# Redesigning a nanobody against the toxin RelE

The target is RelE from Verrucomicrobiota, the toxin of a bacterial toxin-antitoxin module. The site spans helices, strands and loops, mixing hydrophobic side chains with many positively charged ones.

Target sequence: MRLTPAPDRHNLCRVRVIKEKFLREAAPAKSKAGKWLLTWIAVVKNADWRSIRDVRATYPSADPVKVASGRMVTIFNVCGNDFRLITAIHYDKQRLYTLRFMTHADYSKNDWKKEL

Starting nanobody: QVKLEESGGGSVQTGGSLRLTCAASGRISRLNLMGWFRQAPGKEREFVSGIFILSGLTGYADSVKGRFTISRDNAKNTVDLQMNSLKPEDTAIYYCAADRPSLVPGSEEEFDYWGQGTQVTVSS

The two are predicted to dock like this:
Amino acid sequence: MRLTPAPDRHNLCRVRVIKEKFLREAAPAKSKAGKWLLTWIAVVKNADWRSIRDVRATYPSADPVKVASGRMVTIFNVCGNDFRLITAIHYDKQRLYTLRFMTHADYSKNDWKKEL
Amino acid sequence: QVKLEESGGGSVQTGGSLRLTCAASGRISRLNLMGWFRQAPGKEREFVSGIFILSGLTGYADSVKGRFTISRDNAKNTVDLQMNSLKPEDTAIYYCAADRPSLVPGSEEEFDYWGQGTQVTVSS
Repeated sequence: MRLTPAPDRHNLCRVRVIKEKFLREAAPAKSKAGKWLLTWIAVVKNADWRSIRDVRATYPSADPVKVASGRMVTIFNVCGNDFRLITAIHYDKQRLYTLRFMTHADYSKNDWKKEL
Repeated sequence: QVKLEESGGGSVQTGGSLRLTCAASGRISRLNLMGWFRQAPGKEREFVSGIFILSGLTGYADSVKGRFTISRDNAKNTVDLQMNSLKPEDTAIYYCAADRPSLVPGSEEEFDYWGQGTQVTVSS
């Protein structure tokens, strides 16, 4: 008896980047940060991330942080330490929201942590 | 909780300039992305330009690159669109929009807040 191969997890469930089109349009392809963001979008939309462990397999420096609302956010380093991309990843729904894209200087003020 | 109000629209001749301003009632530093969209009669609304509020990273539709410049003033809670070398094809209602994504799953939105729009007319 030949068992049907299980569907590829990438074919069944991929992370959706919410408002992807507008995020790509606002990211200038000529800048280092814009190029990073466009590549990041491509990686994310082909990922099947079920936990921070899966995220860290691709982005080892991804940082899960609890914010004032009590919710968890995931922070990505952009162009080394030039910027931080703060996201909400809803693993059960396979959806990712970009919440803040900020300079390292603004990130270090921690205002985002109190606001989210 | 954020209200957006556009100003600076009007009529100009081909080759002229206009500056649009989008004023927000709340702090724009609490937002992720603000931008401008436009809609000409009989056409779909299209992206014009956007700015990431806390990084200053900007993007432009191909049709406006080199002619339009988006900028922010976090202290004034404004985002401006400087429009130079205007063409009749730029005639449209221009809308300011702001993105404040929800932390709660199940919400999919183009942008959370929209202004009422301001008319730009470029005559030959």

Every structure and outcome here is computed from a predicted interface, not measured. Numbering runs sequentially along each chain, without an antibody scheme.

The binder reaches the site mainly through its three variable loops: CDR1 around its Asn32, CDR2 around its Phe52, and CDR3 from about its Asp99 to Asp112. Each step alters the current lead, the best design so far. Changed residues always belong to the binder, and the partners they touch to the target.

## Methionine in place of Leu57, glycine in place of Leu103

Leu57 rests against target Pro28 and Phe101. Leu103 touches Arg71, Leu99 and Leu116, and its backbone hydrogen-bonds to His90. How do these changes alter the interaction?

The predicted interaction is enhanced, making this the current lead. Met57 additionally reaches target Ala27, Ala33 and Leu37, while Gly103 keeps only the backbone bond. Flexible methionine may fit this hydrophobic patch better, though either change could be responsible.

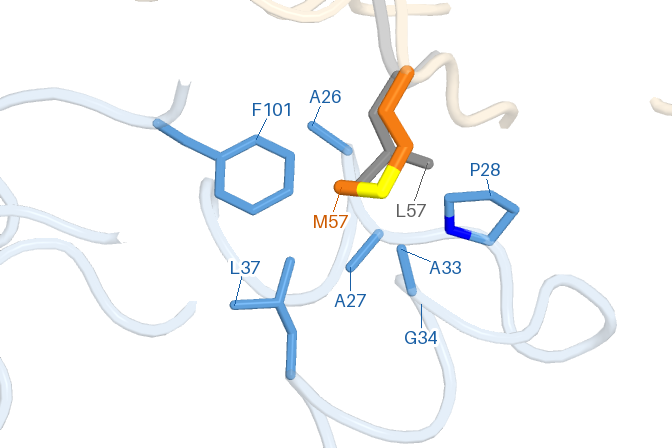
Methionine (orange) in place of Leu57 (gray), with target residues including Pro28, Leu37 and Phe101 in blue. Each close-up shows one of several predicted models, with close polar atoms joined by dashes; the text counts only contacts that most of the models share.

## Arginine in place of Ser102, valine in place of Glu109

Ser102's backbone hydrogen-bonds to target Arg71, and Glu109 forms a salt bridge with Arg16. Would this pair make the binder worse or better?

Far worse, the prediction says. Neither new residue can be placed reliably. Adding positive charge and removing negative charge plausibly suits this arginine-rich surface poorly.

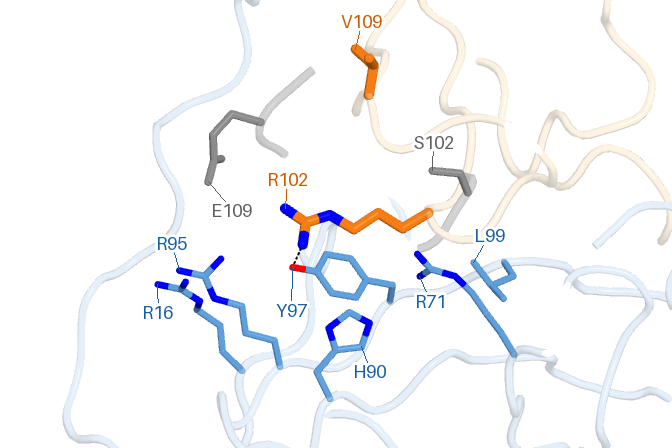
Arginine in place of Ser102 and valine in place of Glu109, with target Arg16 and Arg71.

## Proline in place of Ser29, threonine in place of Asn32

Ser29 grazes target Glu115. Asn32 lies against Leu99 and Arg100 and hydrogen-bonds to Phe101's backbone. Do these changes give stronger binding than the current lead's?

No, predicted binding weakens sharply, and the binder's position becomes uncertain. Proline may distort CDR1, or threonine may fail to reproduce asparagine's contacts.

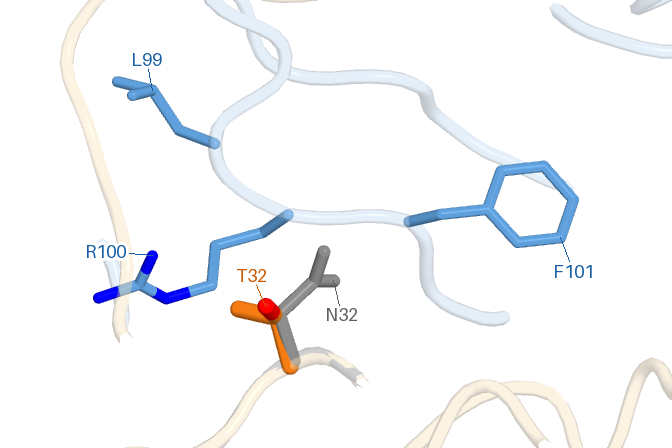
Threonine in place of Asn32, overlaid on the earlier pose, with target Leu99, Arg100 and Phe101.

## Tryptophan in place of both Gly103 and Phe111

Gly103 bonds through its backbone to target His90, and Phe111 leans on Phe22. Do the tryptophans improve binding?

No, predicted binding is much worse. Trp103 adds contacts with target Arg71, Val73, Ala88, Leu99 and Leu116, and Trp111 stays on Phe22. Elsewhere, backbone bonds rearrange and binder Leu33 leaves target Ala26. The added bulk may shift the whole fit unfavorably.

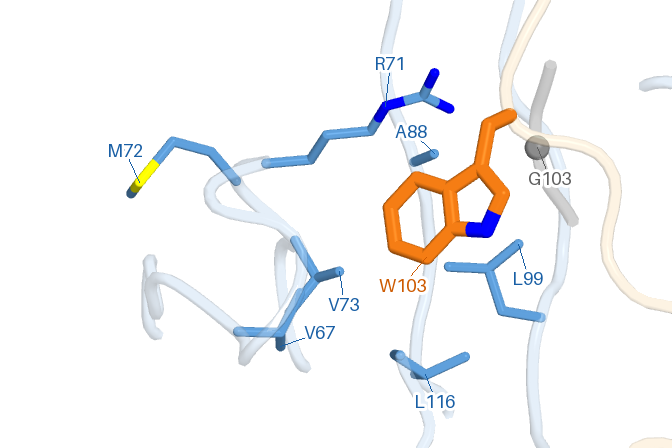
Tryptophan in place of Gly103, with target Arg71, Val73, Ala88 and Leu99.

## Glutamate in place of Ser102, arginine in place of Pro105

Ser102 has its backbone bond to target Arg71, while Pro105 brushes His90 and Tyr97. What happens to the interaction?

It is greatly diminished in the prediction, with no dependable arrangement to inspect. Arg105 may be repelled by nearby target Lys93, but the glutamate could also contribute.

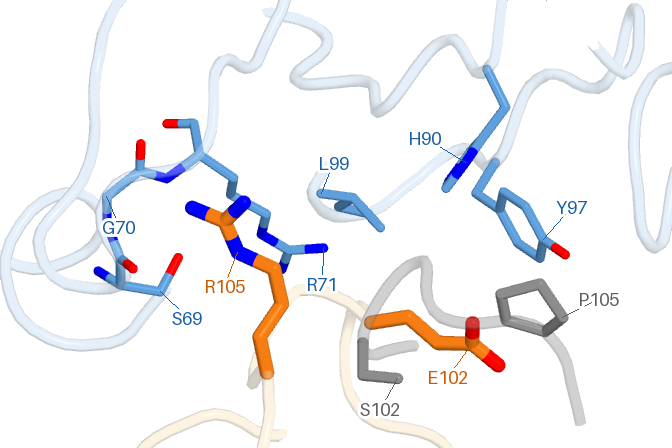
Glutamate in place of Ser102 and arginine in place of Pro105, overlaid on the earlier pose, with target Arg71, His90 and Tyr97.

## Glutamine in place of Leu54, asparagine in place of Asp99

Leu54 contacts target Arg100 and Met102 and shares a backbone bond with Thr103. Asp99 forms a salt bridge with Lys19. Would two amides bind worse or better?

Much worse, as modelled, and the complex is too uncertain to read. Asparagine cannot form a salt bridge and glutamine is more polar than leucine, so either could be costly.

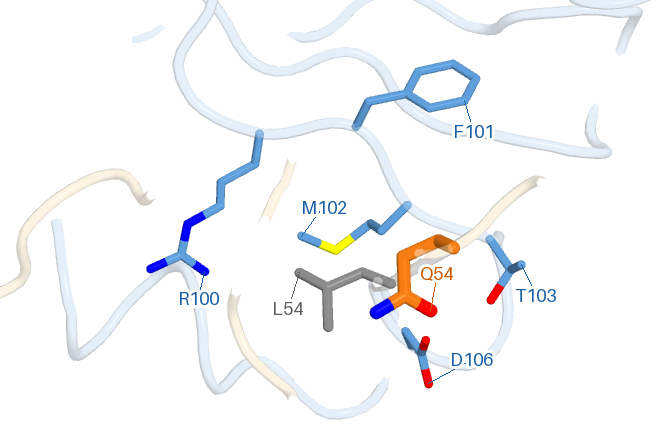
Glutamine in place of Leu54, with target Arg100, Met102 and Thr103.

## Glycine in place of Ser102, lysine in place of Ser107

Ser102 bonds to target Arg71, and Ser107 only skims Lys19. Does this variant bind more strongly than the current lead?

No, computed binding weakens. Gly102 just reaches target Leu99, Lys107 finds no lasting partner, and binder Gly103 and Asp112 lose their links to target His90 and Lys19, respectively. A looser loop or repulsion between lysines could explain it.

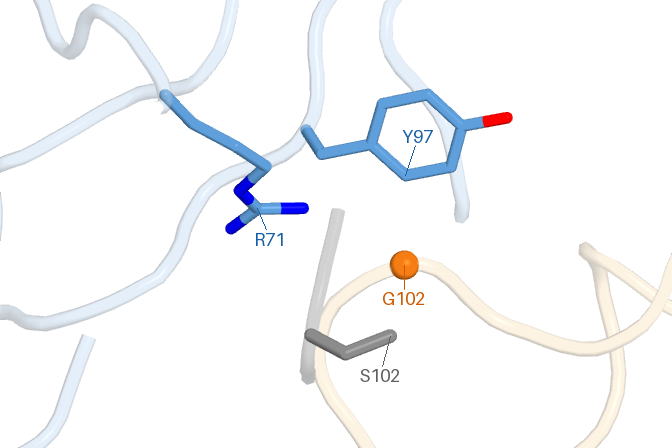
Glycine in place of Ser102, with target Arg71 and Tyr97.

## Phenylalanine in place of Glu108, tryptophan in place of Asp112

Glu108 touches target Ile18, hydrogen-bonds to Tyr97 and pairs with Arg95, while Asp112 pairs with Lys19. Do aromatic rings improve binding?

No, they worsen predicted binding. Trp112 settles against target Lys19 and Phe22, but Phe108 makes no consistent contact, and binder Glu109 loses target Arg16. The new packing probably cannot repay the lost salt bridges.

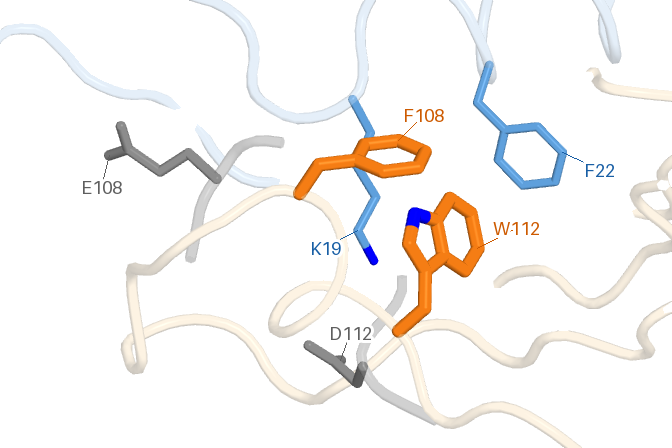
Phenylalanine in place of Glu108 and tryptophan in place of Asp112, with target Lys19 and Phe22 and the old binder overlaid on the new pose.

## Isoleucine in place of Val104, asparagine in place of Pro105

Val104 lightly touches target Arg71 and Tyr97, as Pro105 does His90 and Tyr97. How does the interaction respond?

It is predicted to diminish. Ile104 keeps the faint contacts, Asn105 holds nothing steadily, and binder Leu54 loses its bond to target Thr103. The local contacts offer no clear explanation.

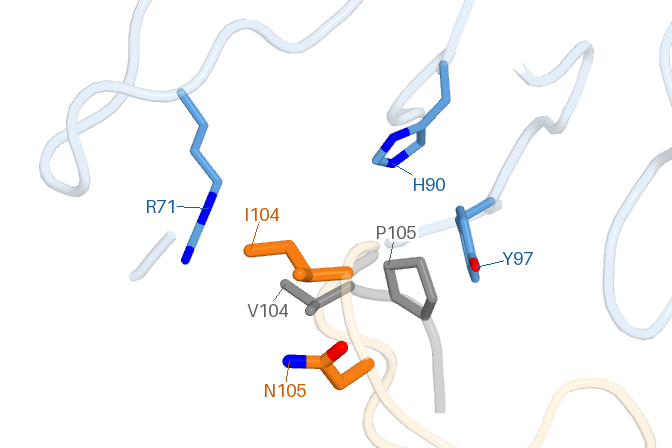
Isoleucine in place of Val104 and asparagine in place of Pro105, with target Arg71, His90 and Tyr97.

## Aspartate in place of both Pro105 and Glu108

Pro105 sits loosely by target His90 and Tyr97, while Glu108 engages Ile18, Arg95 and Tyr97. Would two aspartates make binding worse or better?

Far better, by prediction, and this becomes the current lead. Asp105 forms a salt bridge with target Lys93, while Asp108 merely brushes Ile18 and Lys19. Binder Gly106 also gains a backbone bond to target Tyr97. The new charge pair is a likely contributor, though neither change is tested alone.

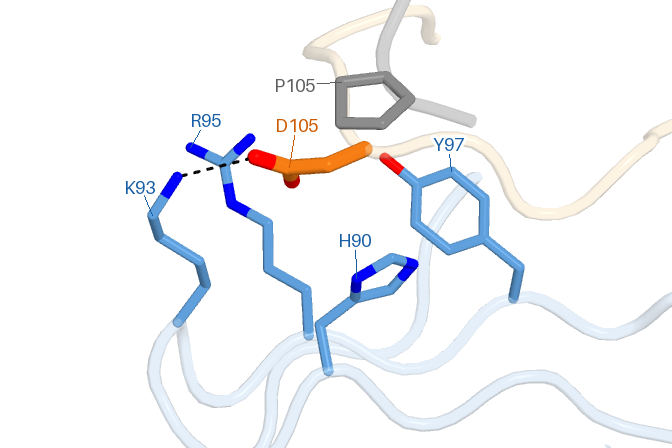
Aspartate in place of Pro105, with target His90, Lys93, Arg95 and Tyr97.

## Phenylalanine in place of Leu31, alanine in place of Ser55

Leu31 grazes target Arg100, and Ser55 nestles among Phe83, Phe101 and Met102. Do these changes bring stronger binding than the current lead's?

Yes, stronger binding is predicted, and both carry forward. Phe31 has no stable partner. Ala55 keeps serine's neighbors and regains a backbone bond to target Phe101 that the starting design had. A methyl group may suit these nonpolar surroundings better than a hydroxyl.

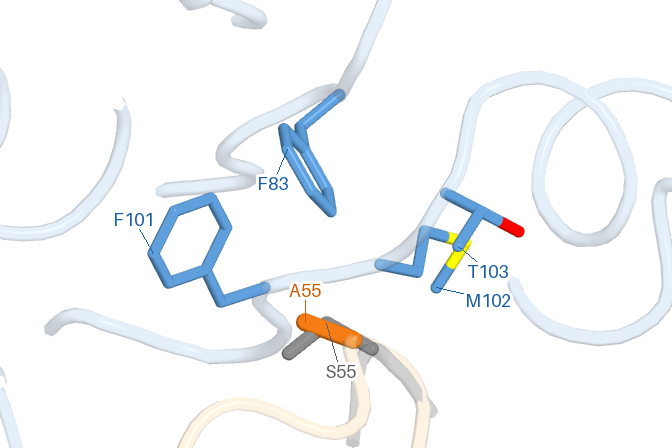
Alanine in place of Ser55, with target Phe83, Phe101 and Met102.

## Leucine in place of Phe52, lysine in place of Asp108

Phe52 presses against target Leu23, Ala26, Leu37 and Phe101, while Asp108 skims Ile18 and Lys19. Does this pair improve binding?

No, modelled binding is far worse. Leu52 falls short of target Leu37, and Lys108 hardly meets Lys19. Leucine may underfill the hydrophobic patch, while lysine brings positive charge to an already positive region.

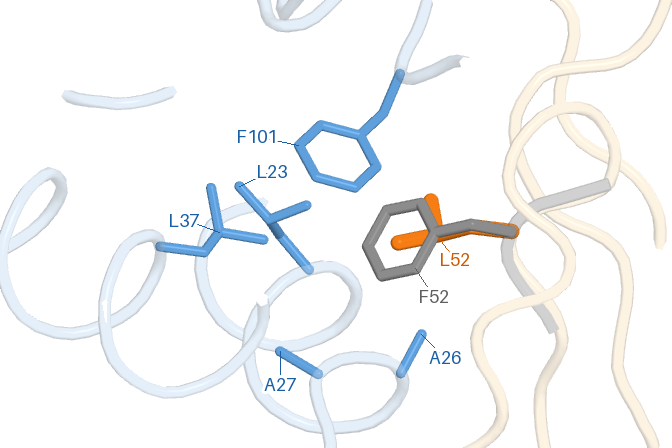
Leucine in place of Phe52, with target Leu23, Ala26, Leu37 and Phe101.

## Leucine in place of Ser102, glutamate in place of Asp108

Ser102 now only brushes target Arg71 and Leu99, as Asp108 does Ile18 and Lys19. How do these changes affect the interaction?

The predicted interaction is essentially unaltered, so the current lead stays. Leu102 makes only glancing contacts, while Glu108 forms salt bridges with target Arg16 and Arg95. Those bridges may gain little over interactions with water.

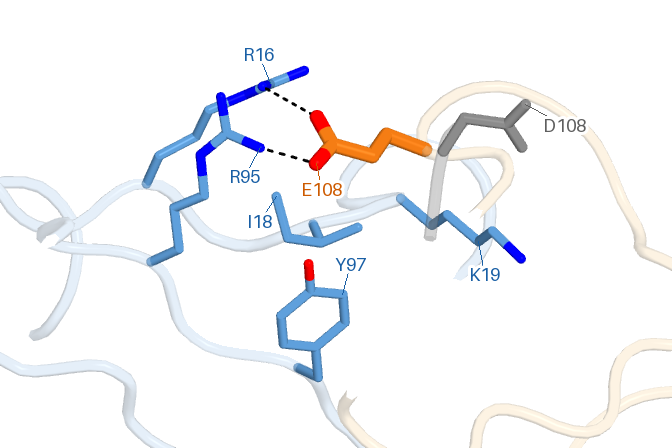
Glutamate in place of Asp108, with target Arg16, Ile18 and Arg95.

## Leucine in place of Asn32, tyrosine in place of Phe52

Asn32 touches target Leu99 and Arg100 and bonds to Phe101's backbone. Phe52 fills the patch around Leu23 and Leu37. Would this variant bind worse or better?

Neither, as predicted, and it is not kept. Leu32 lies along target Thr98 to Phe101 without the hydrogen bond. Tyr52 preserves the ring's contacts and bonds to Leu23's backbone. Gains and losses may cancel.

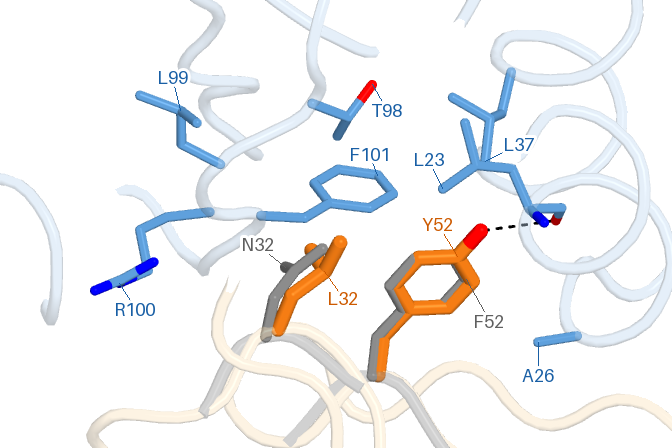
Leucine in place of Asn32 and tyrosine in place of Phe52, with target Leu23, Leu99 and Phe101.

## Lysine in place of Arg30, tyrosine in place of Pro101

Arg30 lightly contacts target Arg100 and Glu115. Pro101 sits on target Leu99 and bonds through its backbone to target Arg100. Is binding stronger than the current lead's?

No, predicted binding drops steeply. Lys30 engages arginine's partners more closely, and Tyr101 reaches target Arg71, Leu99 and Leu116. However, proline's backbone bond disappears, as does the salt bridge from the binder's own Arg100 to target Glu115. Proline may be holding CDR3 in shape.

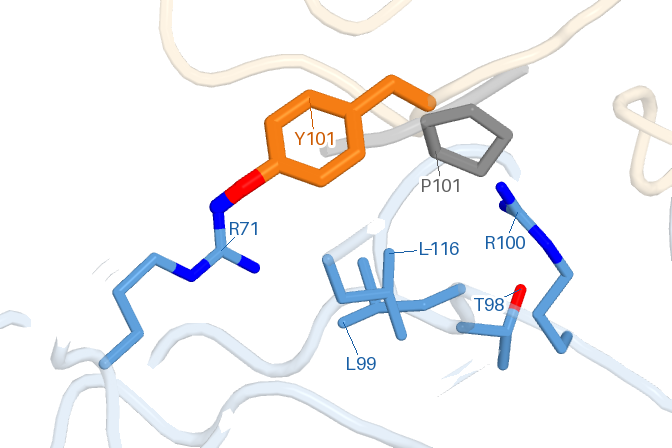
Tyrosine in place of Pro101, with target Arg71, Leu99 and Leu116.

## Alanine in place of Gly50, serine in place of Gly103

Gly50 just reaches target Ala26, and Gly103's backbone bonds to His90. Do these small side chains improve binding?

No, the computed effect is roughly neutral, and the current lead stands. Both new residues keep the old contacts, suggesting there is room for small additions.

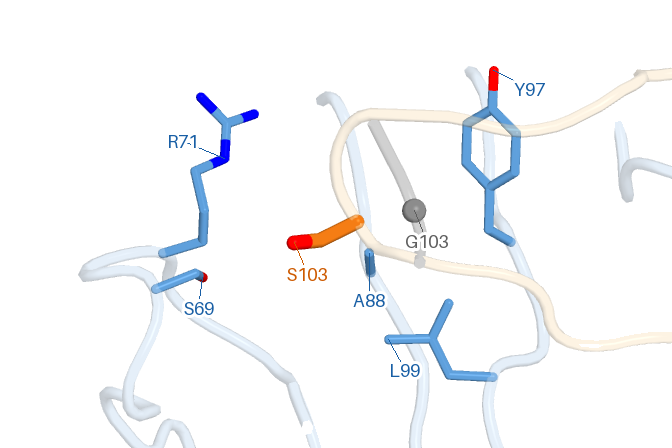
Serine in place of Gly103, with target Arg71, Ala88 and Leu99.

## Asparagine in place of Ser107, glutamine in place of Glu110

Ser107 grazes target Tyr97, and Glu110's backbone bonds to Lys19. What do these changes do to the interaction?

They leave it about the same in the prediction and are not adopted. Asn107 and Gln110 both bond to target Lys19 through their backbones, which may explain why Glu110's charge seems dispensable.

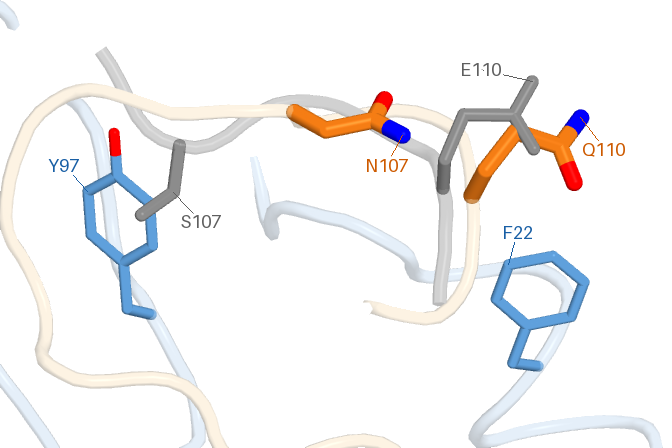
Asparagine in place of Ser107 and glutamine in place of Glu110, with target Phe22 and Tyr97.

## What RelE wants from a binder

The best design carries Phe31, Ala55, Met57, Gly103, Asp105 and Asp108. Its interface is confidently modelled, and its predicted binding is far better than the starting nanobody's.

Final sequence: QVKLEESGGGSVQTGGSLRLTCAASGRISRFNLMGWFRQAPGKEREFVSGIFILAGMTGYADSVKGRFTISRDNAKNTVDLQMNSLKPEDTAIYYCAADRPSGVDGSDEEFDYWGQGTQVTVSS

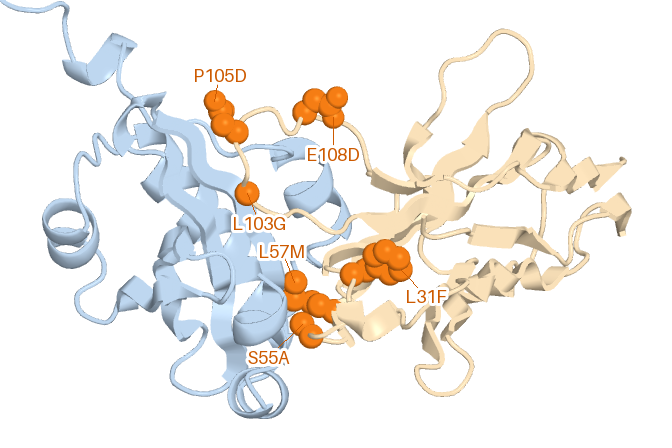
The final complex, with the target pale blue, the binder pale orange and side chains that differ from the start as orange spheres.

Because the changes come in pairs, lessons about single positions remain inferences. In the binder's CDR2, the predictions favor a hydrophobic face against target Leu23, Leu37, Phe101 and Met102: an aromatic ring at 52, leucine at 54, alanine at 55 and methionine at 57. Binder Phe37 and Phe111 cover target Phe22, and binder position 32 accepts asparagine or leucine.

In CDR3, they favor acids facing positive charges: binder Asp99, Asp105 and Glu109 meet target Lys19, Lys93 and Arg16, respectively, and either acid serves at binder position 108. They also favor keeping the binder's Pro101 and a small residue at 103.

The predictions argue against adding positive charge to CDR3, removing its paired acids or crowding it with large rings, even when those rings touch more of the target.